# Designing a minibinder for 6-carboxy-5,6,7,8-tetrahydropterin synthase

Our target was bacterial 6-carboxy-5,6,7,8-tetrahydropterin synthase.

Target sequence: MIIYQHFTFDAAHFLPHVPEGHKCRNLHGHTYHLTLYITGDVLEQEGWILDFSDLKAIVAPVIGMLDHTLLNNIEGLENPTAELLATWIWKKVKPLLPGLKKIELKETPSSGVIYEGE

Starting binder: MSERDRRLLLRAADVAEAAGKSASVVAQLRRGASDPGYRLELEKQPNPDDPDDPDDPIVIIIVRDPNGVFVFIARLSELQ

A model of the two together, with the target as the first chain:
């Protein structure tokens, strides 16, 4: 059994290590779409793996660090590629949600990163 | 600074406050709207990543003062 929850955040970044002249070296922004996939035992009394309200409350501070920001100003995100941002999010969330199985981070409706902690 | 731009900054301050950003972030946006020593740059980016909503671009708000640069990001729909 896998449950999932979608989050969005708006952030700006620039990629300081791409070749000069590359458009991503310039400041630009995305609406990021983050989906968390969580597994665990279905609790006998409640009948859920966890309460979605608790899930949202646990993740909200991590989203709050990213939302409305320049990502490059965040410690550990000085080179905020989608891959490195996904890794950073995993490191913040996994200790809080041990059942975290996978994240999906989309920079566009058609492109993103799947990260499974491995 | 135009009256439209000042309203946009004050709306951005409200968005920041509702989003739980620090009092410092909110204050910087409000000072940007009222202090003539501050420079505002607005960069609207078409959201090529959401072709179904081309009228809701990302707005990058850059507030410059003699001591530094502050950046805030919101969607146009949040600023109206």
């Amino acid at each position: 059994m896998i449950i999932y929850q979608h989050f969005t955040f708006d952030a700006a970044h620039f990629l300081p290590h791409v070749p000069e002249g590359h458009k991503c070296r310039n400041l630009h922004g995305h609406t990021y779409h983050l989906t968390l996939y969580i597994t665990g035992d279905v609790l006998e009394q409640e009948g859920w793996i966890l309460d979605f309200s608790d899930l949202k409350a646990i993740v909200a501070p991590v989203i709050g660090m990213l939302d409305h920001t320049l990502l490059n100003n965040i410690e550990g995100l000085e080179n905020p590629t989608a891959e490195l941002l996904a890794t950073w999010i995993w490191k913040k969330v996994k200790p809080l949600l041990p059942g975290l199985k996978k994240i999906e981070l989309k920079e566009t409706p058609s492109s993103g990163v799947i990260y499974e902690g491995e | 600074m135009s009256e439209r731009d000042r309203r946009l900054l004050l709306r951005a301050a409200d968005v920041a406050e509702a989003a739980g950003k620090s009092a410092s972030v909110v204050a910087q946006l409000r000072r940007g709207a009222s202090d003539p020593g501050y420079r505002l740059e607005l960069e609207k980016q078409p959201n090529p990543d959401d072709p179904d909503d081309p009228d809701d671009p990302i707005v990058i708000i850059i507030v410059r003062d003699p001591n530094g640069v502050f950046v805030f990001i919101a969607r146009l729909s949040e600023l109206q």

All structures and binding changes here were predicted by computer, not measured at the bench.

## Around the target's H68 loop

We began with K21Y, under which interaction with the target was predicted to be disfavoured. The lysine, in a binder loop, had hydrogen-bonded to the backbone of target G64 and D67. Tyrosine lay against target H68 instead, and the binder shifted. A flexible amine probably suited that backbone better than a ring.

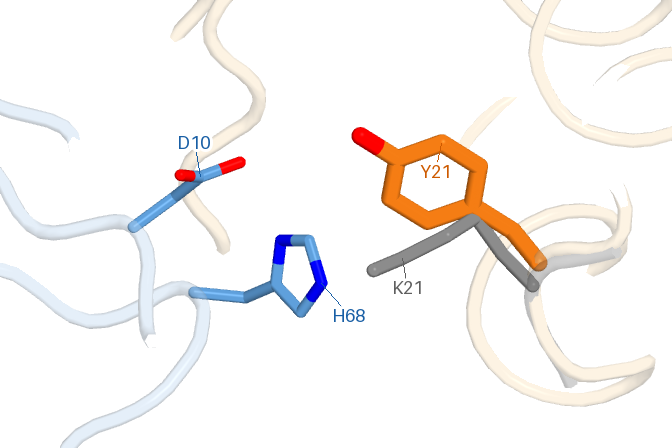
K21Y near target D10 and H68, with the old binder overlaid on the new pose, the old side chain gray, the new one orange and target residues blue. In every panel, a dashed line is a polar contact in that particular model; a bond that most other predictions lack is treated as absent in the text.

For V15Y, the computed verdict was a roughly equivalent binder. Valine, in the binder's first helix, had only grazed target H68, whereas tyrosine packed against it. But the pose moved and binder I58 left target G29 and H30, perhaps cancelling the gain. Valine stayed.

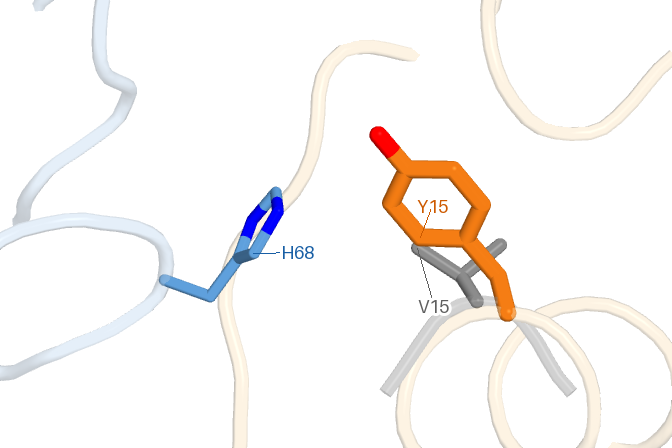
V15Y beside target H68.

With F72E, predicted binding deteriorated versus the baseline. Phenylalanine, on the binder's third strand, had rested on target H68, which glutamate hardly reached. The binder moved and its K21 lost its hydrogen bonds, suggesting that nonpolar packing here helped hold the pose.

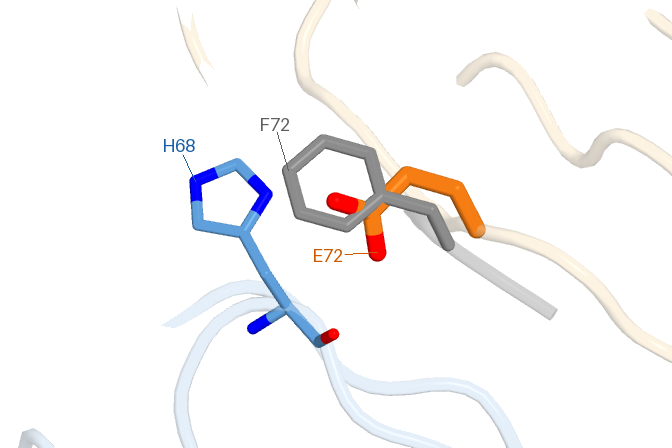
F72E beside target H68.

After V15A, the expected affinity was lower. The helix gave up its light touch on target H68, and binder I73 lost its backbone hydrogen bond to that histidine, although binder E78 gained a bond there. Alanine may have been too small to support this region.

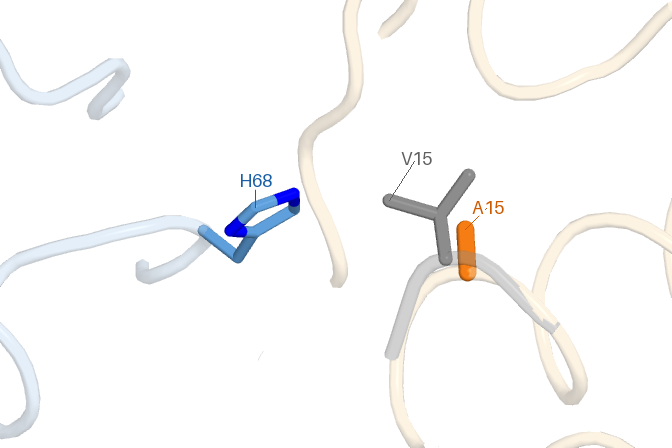
V15A near target H68.

Under I73V, the modelled interaction was favoured, giving us a new baseline. Isoleucine, on the third strand, had packed against target D10, A11, A12, H68 and T69. Valine let go of T69 but added a backbone-to-backbone hydrogen bond with H68, against which binder K21 now also packed. The smaller side chain may have let the strand settle closer.

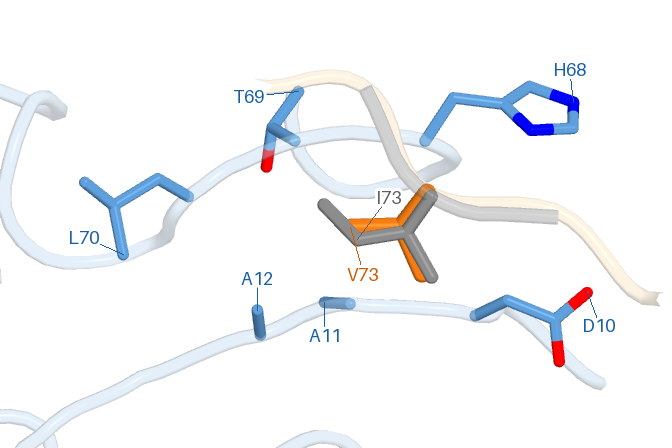
I73V among target D10, A11, A12, H68, T69 and L70.

The predicted verdict on V71L/F72L was a comparable binder, and neither mutation was kept. On the third strand, position 71 lost target L70, while leucine at 72 maintained the packing on target H68. The pose shifted, trading contacts elsewhere. In this pairing, at least, position 72 did not seem to need a ring.

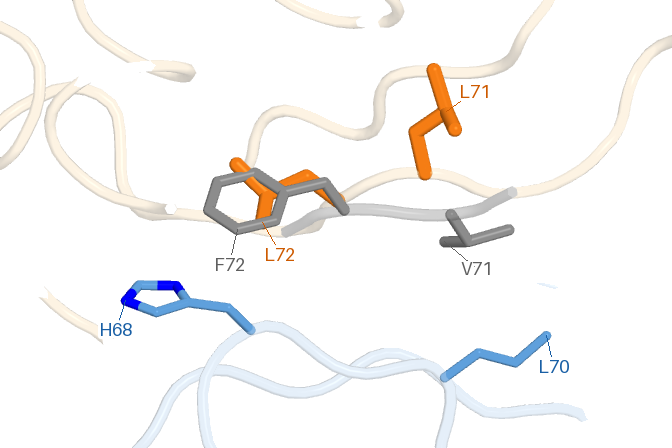
V71L/F72L with target H68 and L70.

## The binder's loops and the target's strands

With N47D/R75P, computed binding fell far below the baseline. The new loop aspartate only brushed target T108 and P109. On the third strand, proline still touched target D10 but lacked arginine's hydrogen bond to target T31, and binder V73 lost its backbone pairing with target H68. Proline could have distorted the strand, though this mutant did not separate the two mutations.

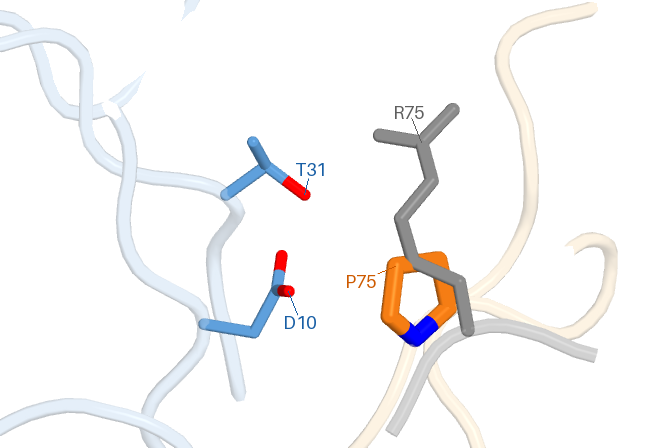
R75P with target D10 and T31.

After D49F, the predicted affinity was higher, and this mutant became the baseline. The loop aspartate had leaned on target T108, yet phenylalanine found no stable partner at this stage. The binder repositioned, bringing its E43 against target H28 and G29 and its I60 against G29, while other contacts lapsed. The contacts did not clearly explain the gain.

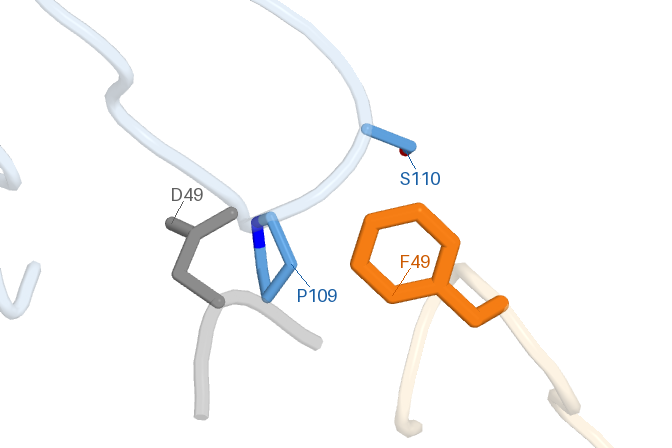
D49F near target P109 and S110, with the old binder overlaid on the new pose.

Under F70L, interaction was predicted to be strongly disfavoured. This binder loop phenylalanine had spanned target A12, L27, T69 and L70, whereas leucine reached only L27 and L70. Being hydrophobic was apparently not enough: bridging these separate stretches of the target seemed to take the breadth of a ring.

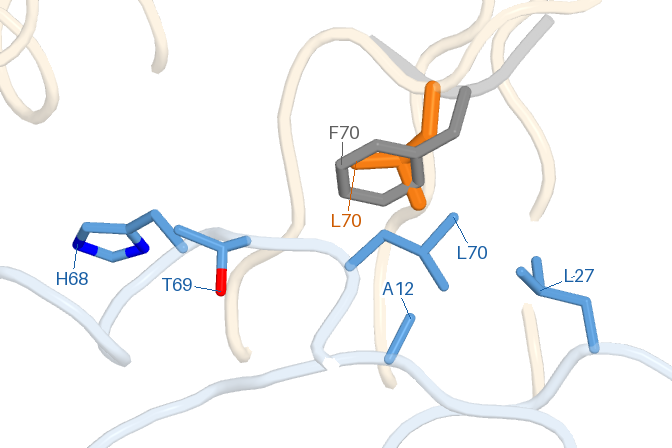
F70L among target A12, L27, H68, T69 and L70.

For G37N, the computed verdict was a severely impaired binder. This loop glycine had made no lasting contact with the target, and the mutant could not be placed reliably, so contacts offered no explanation. Glycine may have allowed a backbone turn that the binder's fold needed.

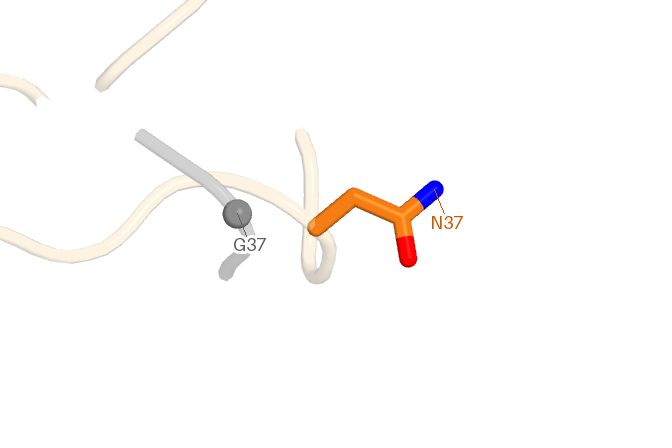
G37N overlaid on the earlier design's pose, with no target residue near enough to draw.

With K44Y/I58R, modelled binding improved over the baseline, and we carried both forward. Position 44, on the first strand, had no stable target contact before or after, and loop position 58 lost a faint touch on target T31. Elsewhere, binder N47 gained a hydrogen bond to T31, and binder V15 and Q45 packed on target H68 and H28, respectively, while binder E43 lost contacts. The benefit looked indirect, and neither mutation could be credited alone.

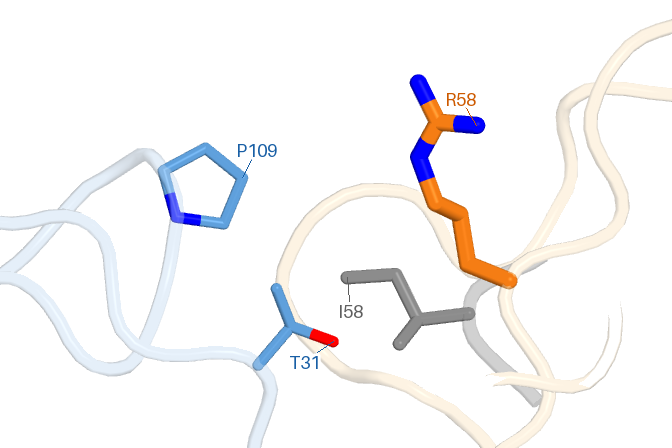
I58R near target T31 and P109.

## Facing the target's D10

After R75Y, the expected affinity was much lower. Arginine had formed a salt bridge and a backbone hydrogen bond with target D10, plus a hydrogen bond to target T8. Tyrosine packed on target D10 and H30 and bonded to the backbone of target G29 and H30. Those neutral contacts apparently could not replace the charge pair.

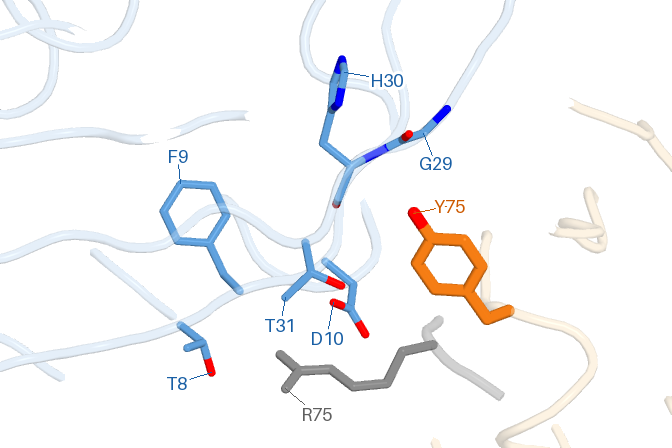
R75Y among target T8, D10, G29, H30 and T31.

Under F70V/E78W, the computed interaction was heavily disfavoured. Valine kept target L70 but lost target A12 and T69. Tryptophan, in the binder's tail, removed a negative charge near target D10 and packed on D10 and target H68. Given F70L, the missing ring at 70 was the likelier cause, though tryptophan may have contributed.

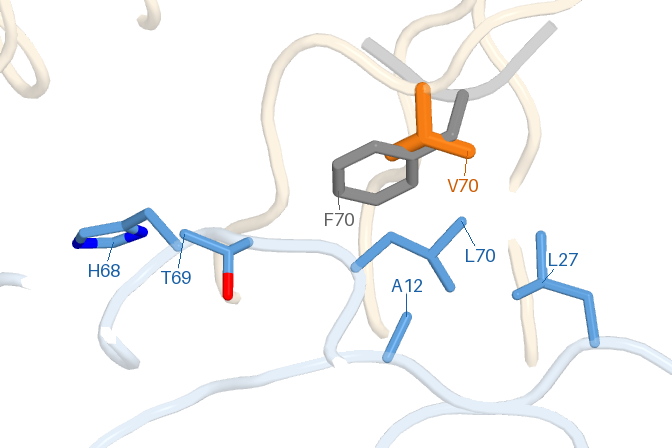
F70V among target A12, L27, H68, T69 and L70.

## From the target's T108 across to its H68 loop

The predicted verdict on P48L was an essentially equivalent binder, so proline stayed. This loop residue had skimmed target T108 and P109. Leucine packed more fully on T108, but that local gain seemed to count for little.

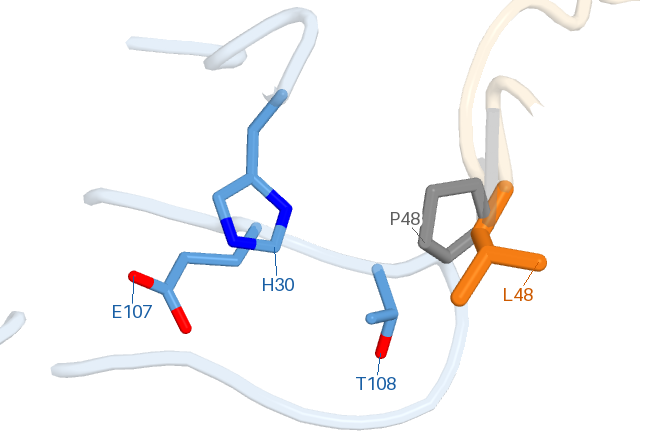
P48L near target H30, E107 and T108.

With the reversion V73I, modelled binding held about steady, and the baseline kept valine. Both residues packed on target A11, A12 and H68 and made a backbone hydrogen bond to H68. Isoleucine added target D10, while binder Q45 and I60 lost some packing. Valine's earlier advantage thus seemed to depend on the surrounding design.

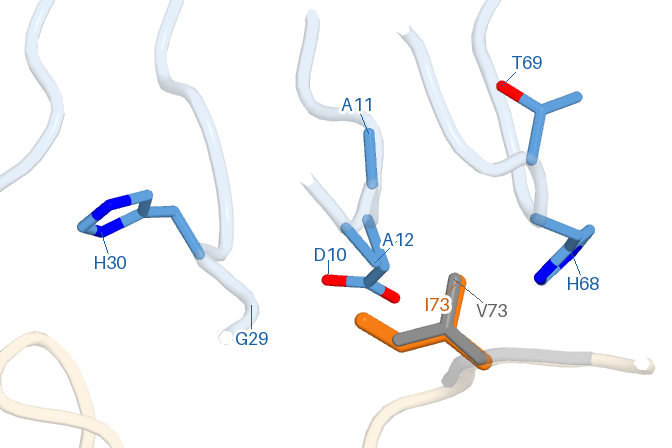
V73I among target D10, A11, A12, H68 and T69.

After E78A, the predicted affinity was about the same, and glutamate remained. It had sat near the similarly charged target D10, while alanine made no steady contact. Any repulsion from the binder's tail was probably weak.

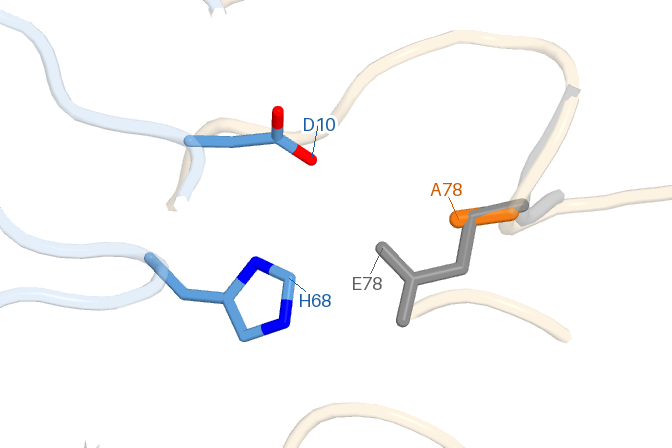
E78A near target D10 and H68.

Under K21Y/F49I, interaction was predicted to be sharply disfavoured. By now, binder F49 lay across target H33, K106, E107, T108 and P109, whereas isoleucine merely grazed P109. Tyrosine at 21 kept a hydrogen bond to the backbone of target D67 and packed on target H68 and T69, but lost the bond to target G64. Either loop mutation could have contributed.

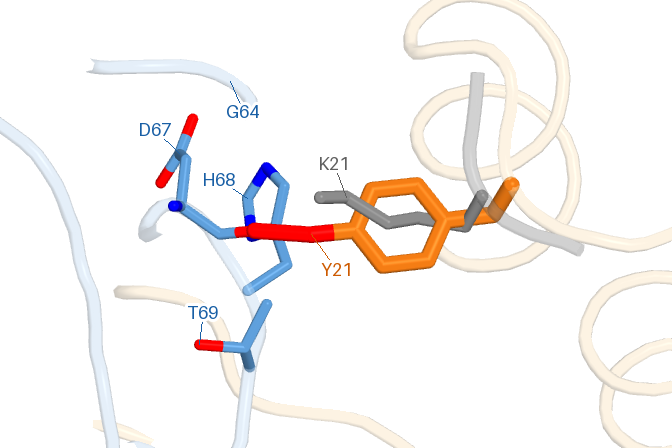
K21Y with target G64, D67, H68 and T69.

## The whole interface

The best design carried K44Y/D49F/I58R/I73V. It was predicted to bind far better than the start, with a confidently modelled interface.

Final binder: MSERDRRLLLRAADVAEAAGKSASVVAQLRRGASDPGYRLELEYQPNPFDPDDPDDPRVIIIVRDPNGVFVFVARLSELQ

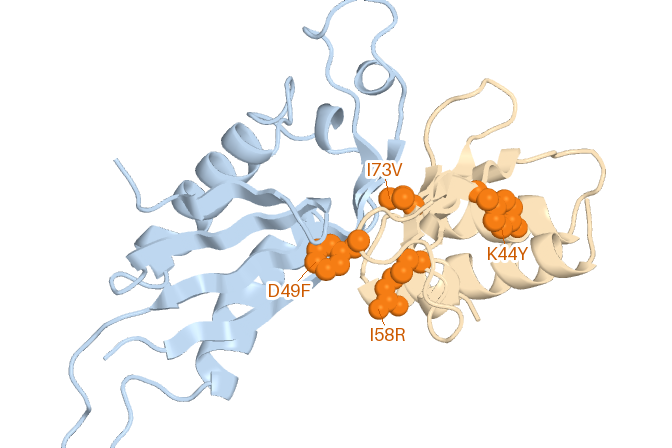
The final complex, with the target pale blue, the binder pale orange and side chains that differ from the start as orange spheres.

So what did this target want? The predictions favoured a broad aromatic side chain at binder position 70, bridging target A12, T69 and L70, and arginine at 75, paired with target D10. Around target H68, they favoured a binder with lysine at 21, something larger than alanine at 15, a hydrophobic residue at 72, and valine at 73, although isoleucine later did about as well. They also favoured phenylalanine at 49, which ended up over target H33 and K106 to P109, and the binder pair Y44 and R58, apparently for indirect reasons.

The changes to avoid in the binder, by these predictions, were shrinking F70, replacing R75, putting tyrosine at 21 or glutamate at 72, and exchanging G37 for asparagine, even away from the interface. Extra bulk at 15 or 48, or removing the charge at 78, brought no predicted gain.